# Reading the binding face of FliT

A phenylalanine set in a loop, directly after a tryptophan, is the landmark of this site on FliT, a flagellar protein from Comamonadaceae. Beyond it run helices bearing a mix of hydrophobic and charged side chains, and an 83-residue minibinder lays two helices against them. No experiment stands behind the structures or outcomes here; all are predictions.

Target sequence: MEFLVAAALERYQASWDQLIDSWFDRERFRTVNAELDEIRKLAAALPQLSVDMVEVIMRHAQLLHALVRTAGSRHAAQVIALRDKHLTAINAIRGKCTRLLAASH

Starting binder: DEDEKELRKLKKKIFKKFRKAIKKLNPLYKIVEKFFDLIENGGDDDDEEEEKVFPPLLEIFDPIIKILKKLYKLKMQYAKKNS

Predicted structure:
């Protein structure tokens, strides 16, 4: 289960990078939403991740809102700050997945 | 033990508030869809609608952020106590 969550987060992060670094469009927006929903369903089996999932979802929503307010500007200070907080939340789950896999041999 | 009980209480508060806040994700997604509709239509006619449609979303999450800050402080205190 932890491996599946980590793999889904990797796809999710790559899709977010495309949404911000390529261009902010409807299809990429829908892709990151679908991938977040997949991660949320997978992570539901791992209560250790529950607070981290709240943070990922919160930063996902905040970042989408900031992109709308700045018309997709990846250089706006609020987008940069929220992108950093969002990535930090993703990496926190990755780190926990790695530690849980190491403990679960 | 008292720190662990407080952590559990804060987790419960976070999830209770998050369940209410997560119901507002669908309105947020509608706001983003409307933003794309505005871009396709040139965007000039929609300044007033944009203001009405984009409430301060961070206020929806402000109570959760406050509780998360308390949770992280307690986790740091608990780690130091047990290190």
């Amino acid at each position: 289960m932890e491996f599946l969550v980590a793999a889904a987060l990797e796809r999710y992060q790559a899709s977010w990078d495309q949404l911000i670094d390529s261009w902010f469009d409807r299809e990429r927006f829908r892709t990151v939403n679908a991938e977040l929903d997949e991660i949320r369903k997978l992570a539901a089996a791992l209560p250790q991740l529950s607070v981290d999932m709240v943070e990922v979802i919160m930063r996902h929503a905040q970042l989408l809102h900031a992109l709308v307010r700045t018309a997709g500007s990846r250089h706006a200070a609020q987008v940069i700050a929220l992108r950093d907080k969002h990535l930090t939340a993703i990496n926190a789950i990755r780190g926990k997945c790695t530690r849980l896999l190491a403990a679960s041999h | 033990d008292e720190d662990e009980k407080e952590l559990r209480k804060l987790k419960k508060k976070i999830f209770k508030k998050f369940r209410k806040a997560i119901k507002k994700l669908n309105p947020l997604y509608k706001i983003v869809e409307k933003f794309f509709d505005l871009i396709e239509n040139g965007g000039d006619d929609d300044d007033e609608e944009e203001e009405k449609v984009f409430p301060p979303l961070l206020e929806i999450f402000d109570p959760i952020i406050k509780i998360l800050k308390k949770l992280y402080k307690l986790k740091m205190q608990y780690a130091k106590k047990n290190s």

Each variant is built on the working design, the best one so far, and compared with it.

## The loop around F24

The first variant makes two replacements, F to Y at position 35 and E to K at position 40. Their predicted effect is improved target engagement, and both enter the working design. Binder F35 lies against target F24, V68 and A71, whereas Y35 keeps only F24, and its hydroxyl may suit a partly exposed position. Binder E40 pairs with target R26, while K40 merely grazes F24. Elsewhere, binder Y29 gains a hydrogen bond to target H60. Neither replacement can take the credit alone, and the thinner contacts at these two positions do not explain the gain.

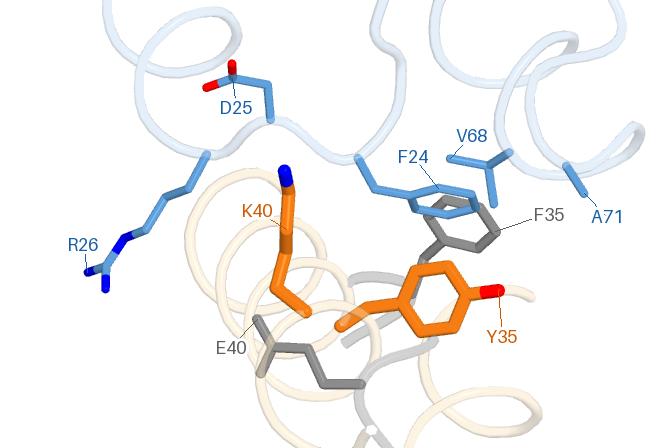
F to Y at position 35 and E to K at position 40 near target F24, R26 and V68, with old side chains gray, new ones orange and target residues blue. The close-ups each come from a single predicted structure, whose polar contacts are dashed; the description keeps to bonds found in a majority of the models.

With Y to D at position 35 and K to E at position 75, predicted affinity comes out far behind the working design, and both are dropped. Binder Y35 rests on target F24, and K75 touches V51 and forms a salt bridge with E55. The variant has no reliable pose. Trading a ring for a carboxylate beside F24 could be costly, as could placing an acid near E55, but the two effects cannot be separated.

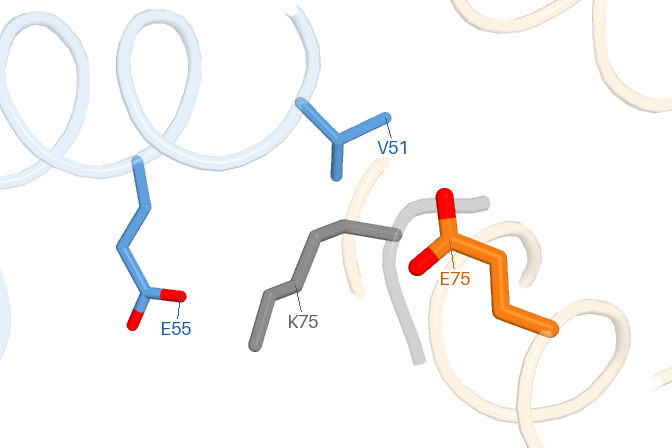
K to E at position 75 near target V51 and E55, with the variant laid onto the earlier pose.

After F to Q at position 36 and Y to L at position 78, computed affinity stands far below that of the working design. Neither is kept. Binder F36 nestles among target W23, F24, D25 and F29, while Y78 covers V51 at the other end of the site. The variant cannot be placed with confidence. It removes an aromatic ring at each end, and either loss might be responsible.

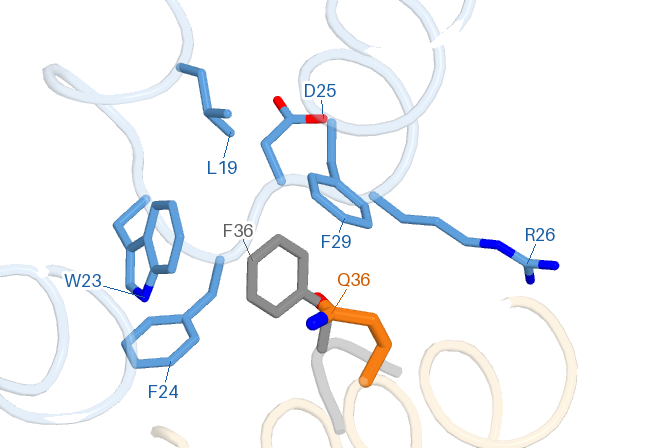
F to Q at position 36 among target W23, F24, D25 and F29, with the variant laid onto the earlier pose.

For I to R at position 14 with D to E at position 37, the predicted verdict is sharply reduced binding, so the working design stays. Binder I14 touches target V54, and D37 makes a salt bridge with R26. Again no dependable pose emerges. A long, charged arginine facing valine seems a greater disruption than a slightly longer acid facing R26, though neither is tested alone.

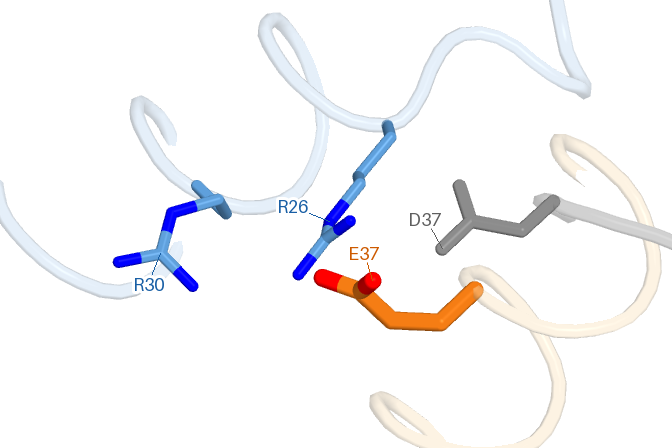
D to E at position 37 near target R26 and R30, with the variant laid onto the earlier pose.

Carrying only I to F's reverse, F to I at position 36, the binder forms a much weaker predicted interaction, and F36 stays. With isoleucine facing target W23, F24, D25 and F29, the binder has no well-defined pose. Hydrophobicity alone is evidently insufficient. This largely aromatic corner probably needs a broad, flat ring, which neither isoleucine nor glutamine supplies.

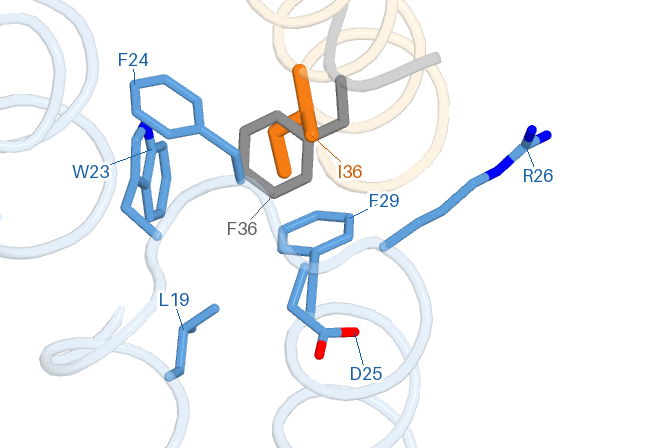
F to I at position 36 beside target W23, F24, D25 and F29.

## The surface between R40 and I57

If the binder acquires F to Q at position 18, the complex is expected to be much more stable, and Q18 joins the working design. Binder F18 touches target R40, V54 and I57; glutamine keeps R40 and I57 and releases V54. Binder K11 gains a hydrogen bond to the backbone of target P47, I22 reaches I57 and L58 reaches R69, while K75 loses its salt bridge to E55. A slim, flexible polar side chain plausibly suits this border between charged and hydrophobic surface, letting the helices settle better.

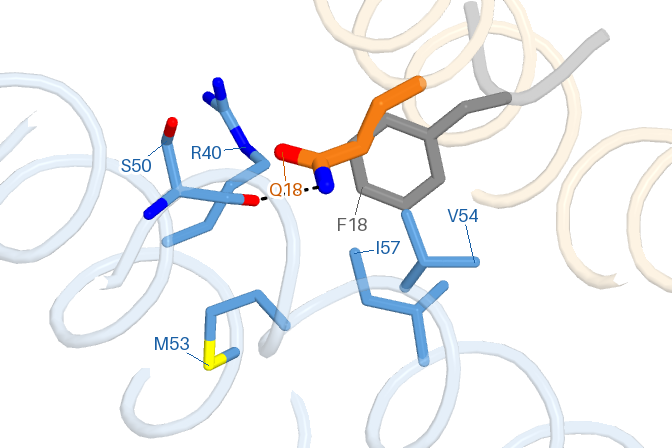
F to Q at position 18 near target R40, V54 and I57.

The modelled effect of Q to V at position 18 is greatly reduced engagement, so glutamine remains. Valine only brushes target R40, V54 and I57. Binder K75 recovers its salt bridge, but K11 loses its hydrogen bond to P47. Being smaller than phenylalanine is therefore not enough, and the reach and polar tip of glutamine appear to matter.

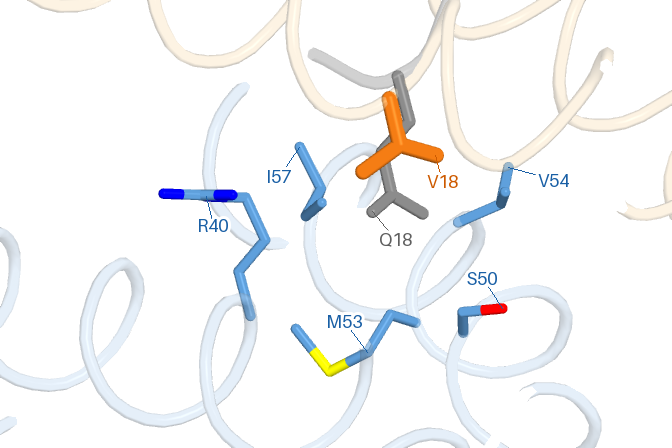
Q to V at position 18 near target R40, V54 and I57.

## The patches around F29 and V51

The variant with Y to W at position 29 comes out far behind in predicted affinity and is set aside. Binder Y29 sits against target F29, N33 and L64, but with tryptophan no trustworthy pose is found. The fused rings may be too bulky for that space.

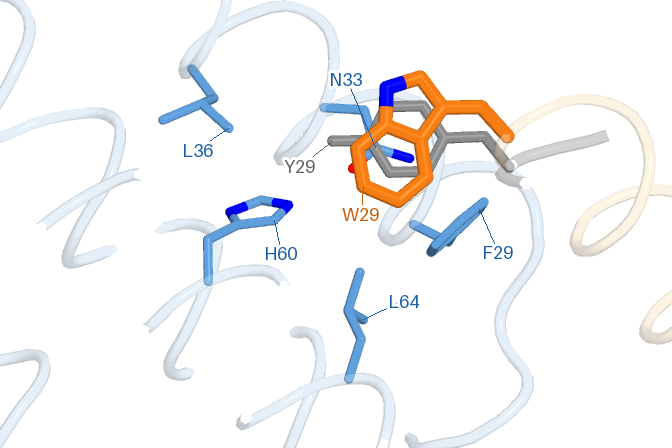
Y to W at position 29 beside target F29, N33, H60 and L64.

Following K to I at position 75, predicted affinity stands well below the working design's, and lysine is retained. Both side chains touch target V51 and V54, so the local contacts do not explain the large drop. Elsewhere binder Y78 leaves V51 and K11 loses its hydrogen bond to P47. A branched hydrophobic residue may fit this edge less well than a flexible, charged one.

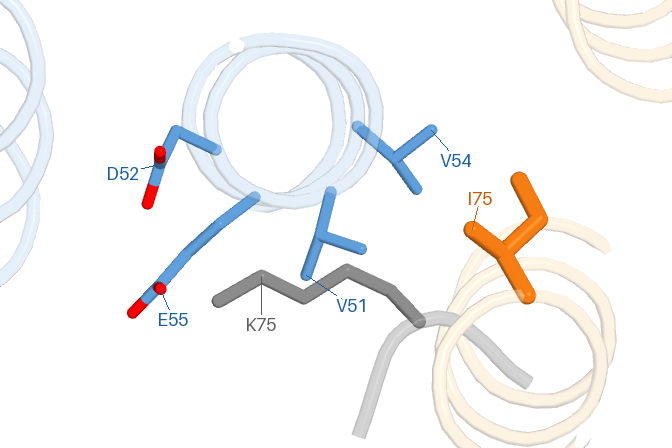
K to I at position 75 near target V51, V54 and E55.

The computed verdict on Y to W at position 29 together with Y to R at position 72 is greatly reduced binding, and neither is adopted. Binder W29 keeps target F29 but exchanges N33 and L64 for R30, consistent with a ring too large for the tyrosine's place. Binder Y72 lies on target E55 and M58, whereas R72 keeps only M58 and brings its positive charge close to R59. That repulsion may hurt, but tryptophan alone already suffices for a large loss.

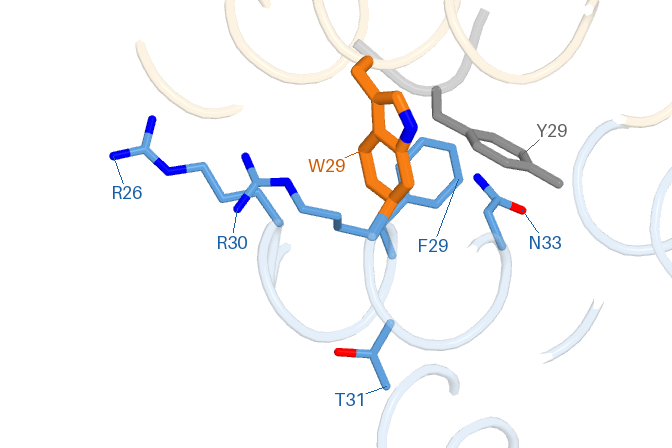
Y to W at position 29 near target F29, R30 and N33, with the old binder laid onto the new pose.

Carrying Y to F at position 29 and I to V at position 39, the binder makes a stronger predicted interaction, and both pass into the working design. Binder F29 keeps the tyrosine's contacts with target F29, N33 and L64 and adds H60. Binder V39 touches target F24 just as isoleucine does. Shedding the hydroxyl may let the ring seat more snugly, though the gain belongs to the pair.

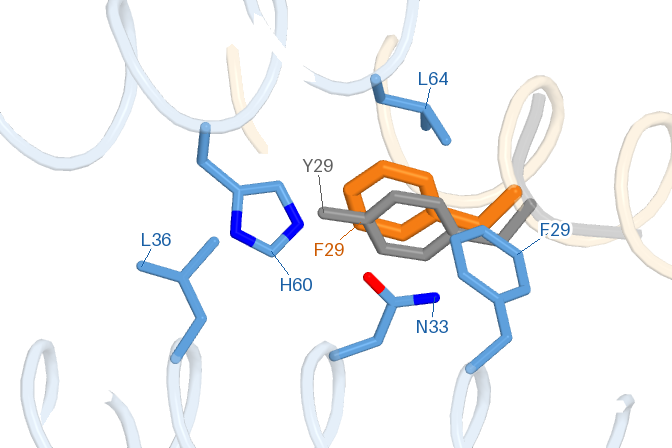
Y to F at position 29 among target F29, N33, H60 and L64.

Given V to L at position 32, the modelled complex is much less stable, and valine stays. Binder V32 touches both target F29 and L64, while leucine, despite its extra carbon, touches only F29. The space seems to suit a compact hydrophobic side chain.

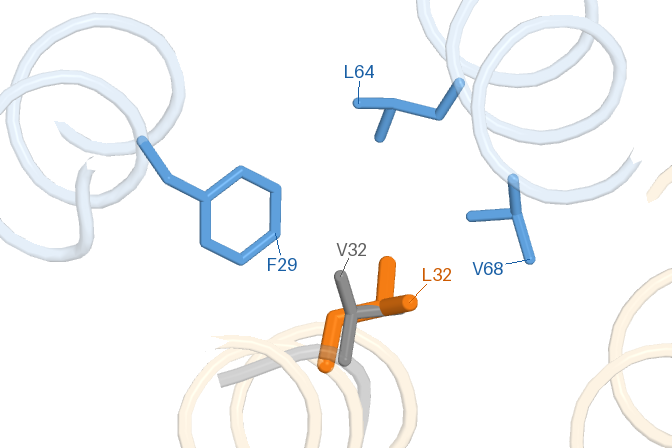
V to L at position 32 near target F29, L64 and V68.

## The helical face from V51 to V68

The predicted effect of L to K at position 68 is reduced engagement, and the replacement is dropped. Binder L68 rests on target M58. Lysine instead meets V51 and V54 and forms a salt bridge with E55, as the pose shifts and binder Q18 leaves target I57. The new ion pair apparently fails to repay the packing it displaces.

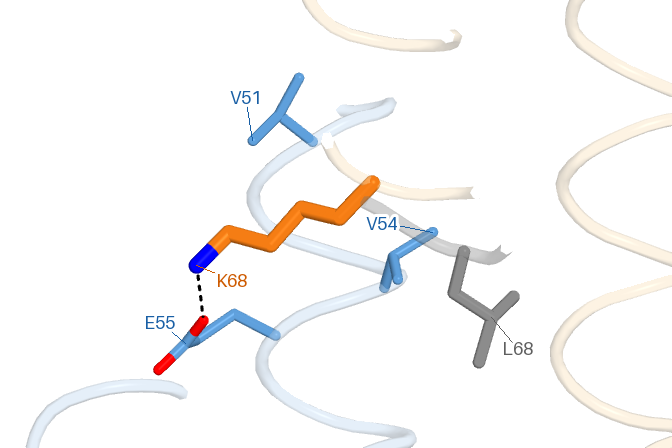
L to K at position 68 near target V51, V54 and E55, with the old binder laid onto the new pose.

With I to R at position 65, computed affinity comes out far behind, so isoleucine is kept. Binder I65 fits against target A61, Q62 and H65, whereas arginine finds no consistent partner. The binder moves, and its Q18 parts from target R40. A long, charged side chain is probably hard to accommodate where the helices pack together.

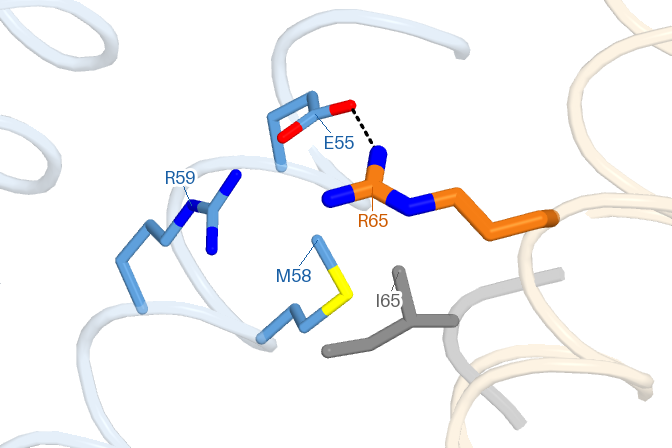
I to R at position 65 near target E55, M58 and R59, with the old binder laid onto the new pose.

After F to E at position 54 and L to K at position 68, predicted affinity stands below that of the working design, and neither is carried forward. Binder position 54 trades packing against target V68 for a hydrogen bond to H65. Binder K68 again leaves target M58 for V51, V54 and E55 in a shifted pose. The result resembles that of lysine alone, so the glutamate offers no evident rescue.

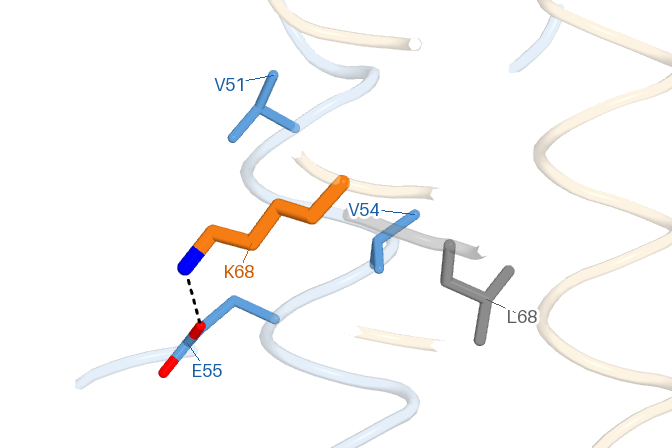
L to K at position 68 beside target V51, V54 and E55, with the old binder laid onto the new pose.

The predicted verdict on F to E at position 54 with K to E at position 75 is essentially unchanged binding, which leaves the working design in place. Binder E54 gives up target V68 and finds no lasting contact. Binder E75 keeps V51 and V54 and adds a hydrogen bond to target S50. Gains and losses may offset each other. Position 75 can evidently take an acid in this setting, which casts some suspicion on D35 in the earlier pairing. Binder K11 also loses its hydrogen bond to P47, so that bond seems dispensable.

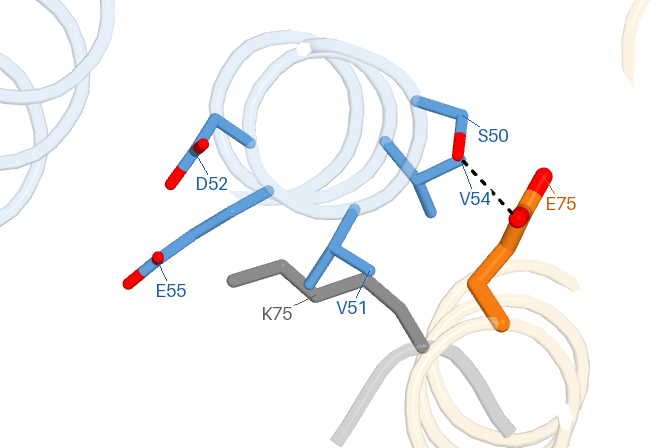
K to E at position 75 near target S50, V51, V54 and E55.

Carrying Q to N at position 18 and V to N at position 32, the binder forms a much weaker modelled interaction, and both are rejected. Binder Q18 touches target R40 and I57, and V32 touches F29 and L64, but neither asparagine holds a steady contact and the pose moves. One may be too short and the other too polar for its site, though their shares are unknown.

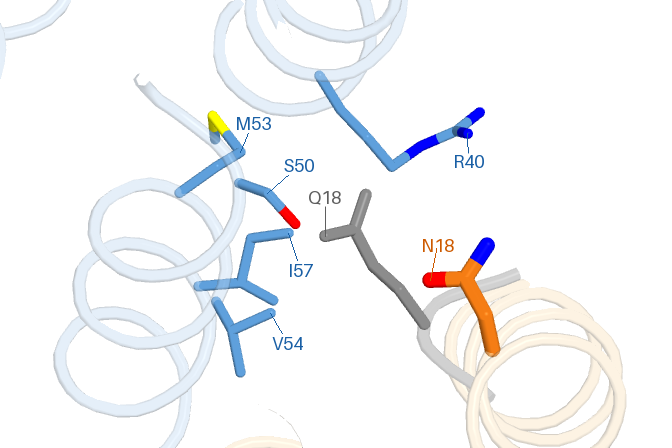
Q to N at position 18 near target R40, V54 and I57.

## What the site asks for

The best design carries Q18, F29, Y35, V39 and K40 as its replacements. It is predicted to bind far better than the starting binder, with a confidently modelled interface.

Final binder: DEDEKELRKLKKKIFKKQRKAIKKLNPLFKIVEKYFDLVKNGGDDDDEEEEKVFPPLLEIFDPIIKILKKLYKLKMQYAKKNS

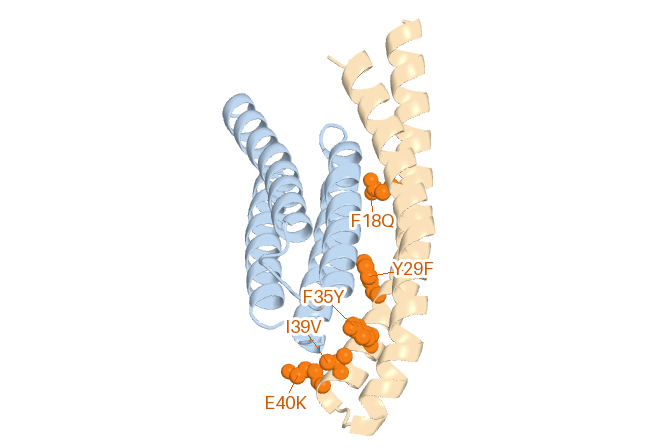
The whole final complex, with the target pale blue, the binder pale orange and side chains that differ from the start shown as orange spheres.

On the first binder helix, the predictions favor phenylalanine at position 36 against target W23, F24 and F29, and a single ring at position 29 against target F29, H60 and L64. Between them, position 32 does best with compact valine. Glutamine at position 18, spanning target R40 and I57, is the only replacement shown to help on its own. Binder Y35, V39 and K40 border target F24, and E33 and D37 pair with target R30 and R26, although their individual worth is untested.

On the second helix, the predictions favor hydrophobic residues at position 65, facing target A61, Q62 and H65, and at position 68, facing M58. Position 75, beside target V51 and V54, appears to prefer a long, charged side chain.

They disfavor valine at binder position 18, tryptophan at 29, leucine at 32, isoleucine at 36 or 75, and positive charges at 65 or 68. Across this face, a side chain that fits its space is expected to count for more than extra bulk or an added salt bridge.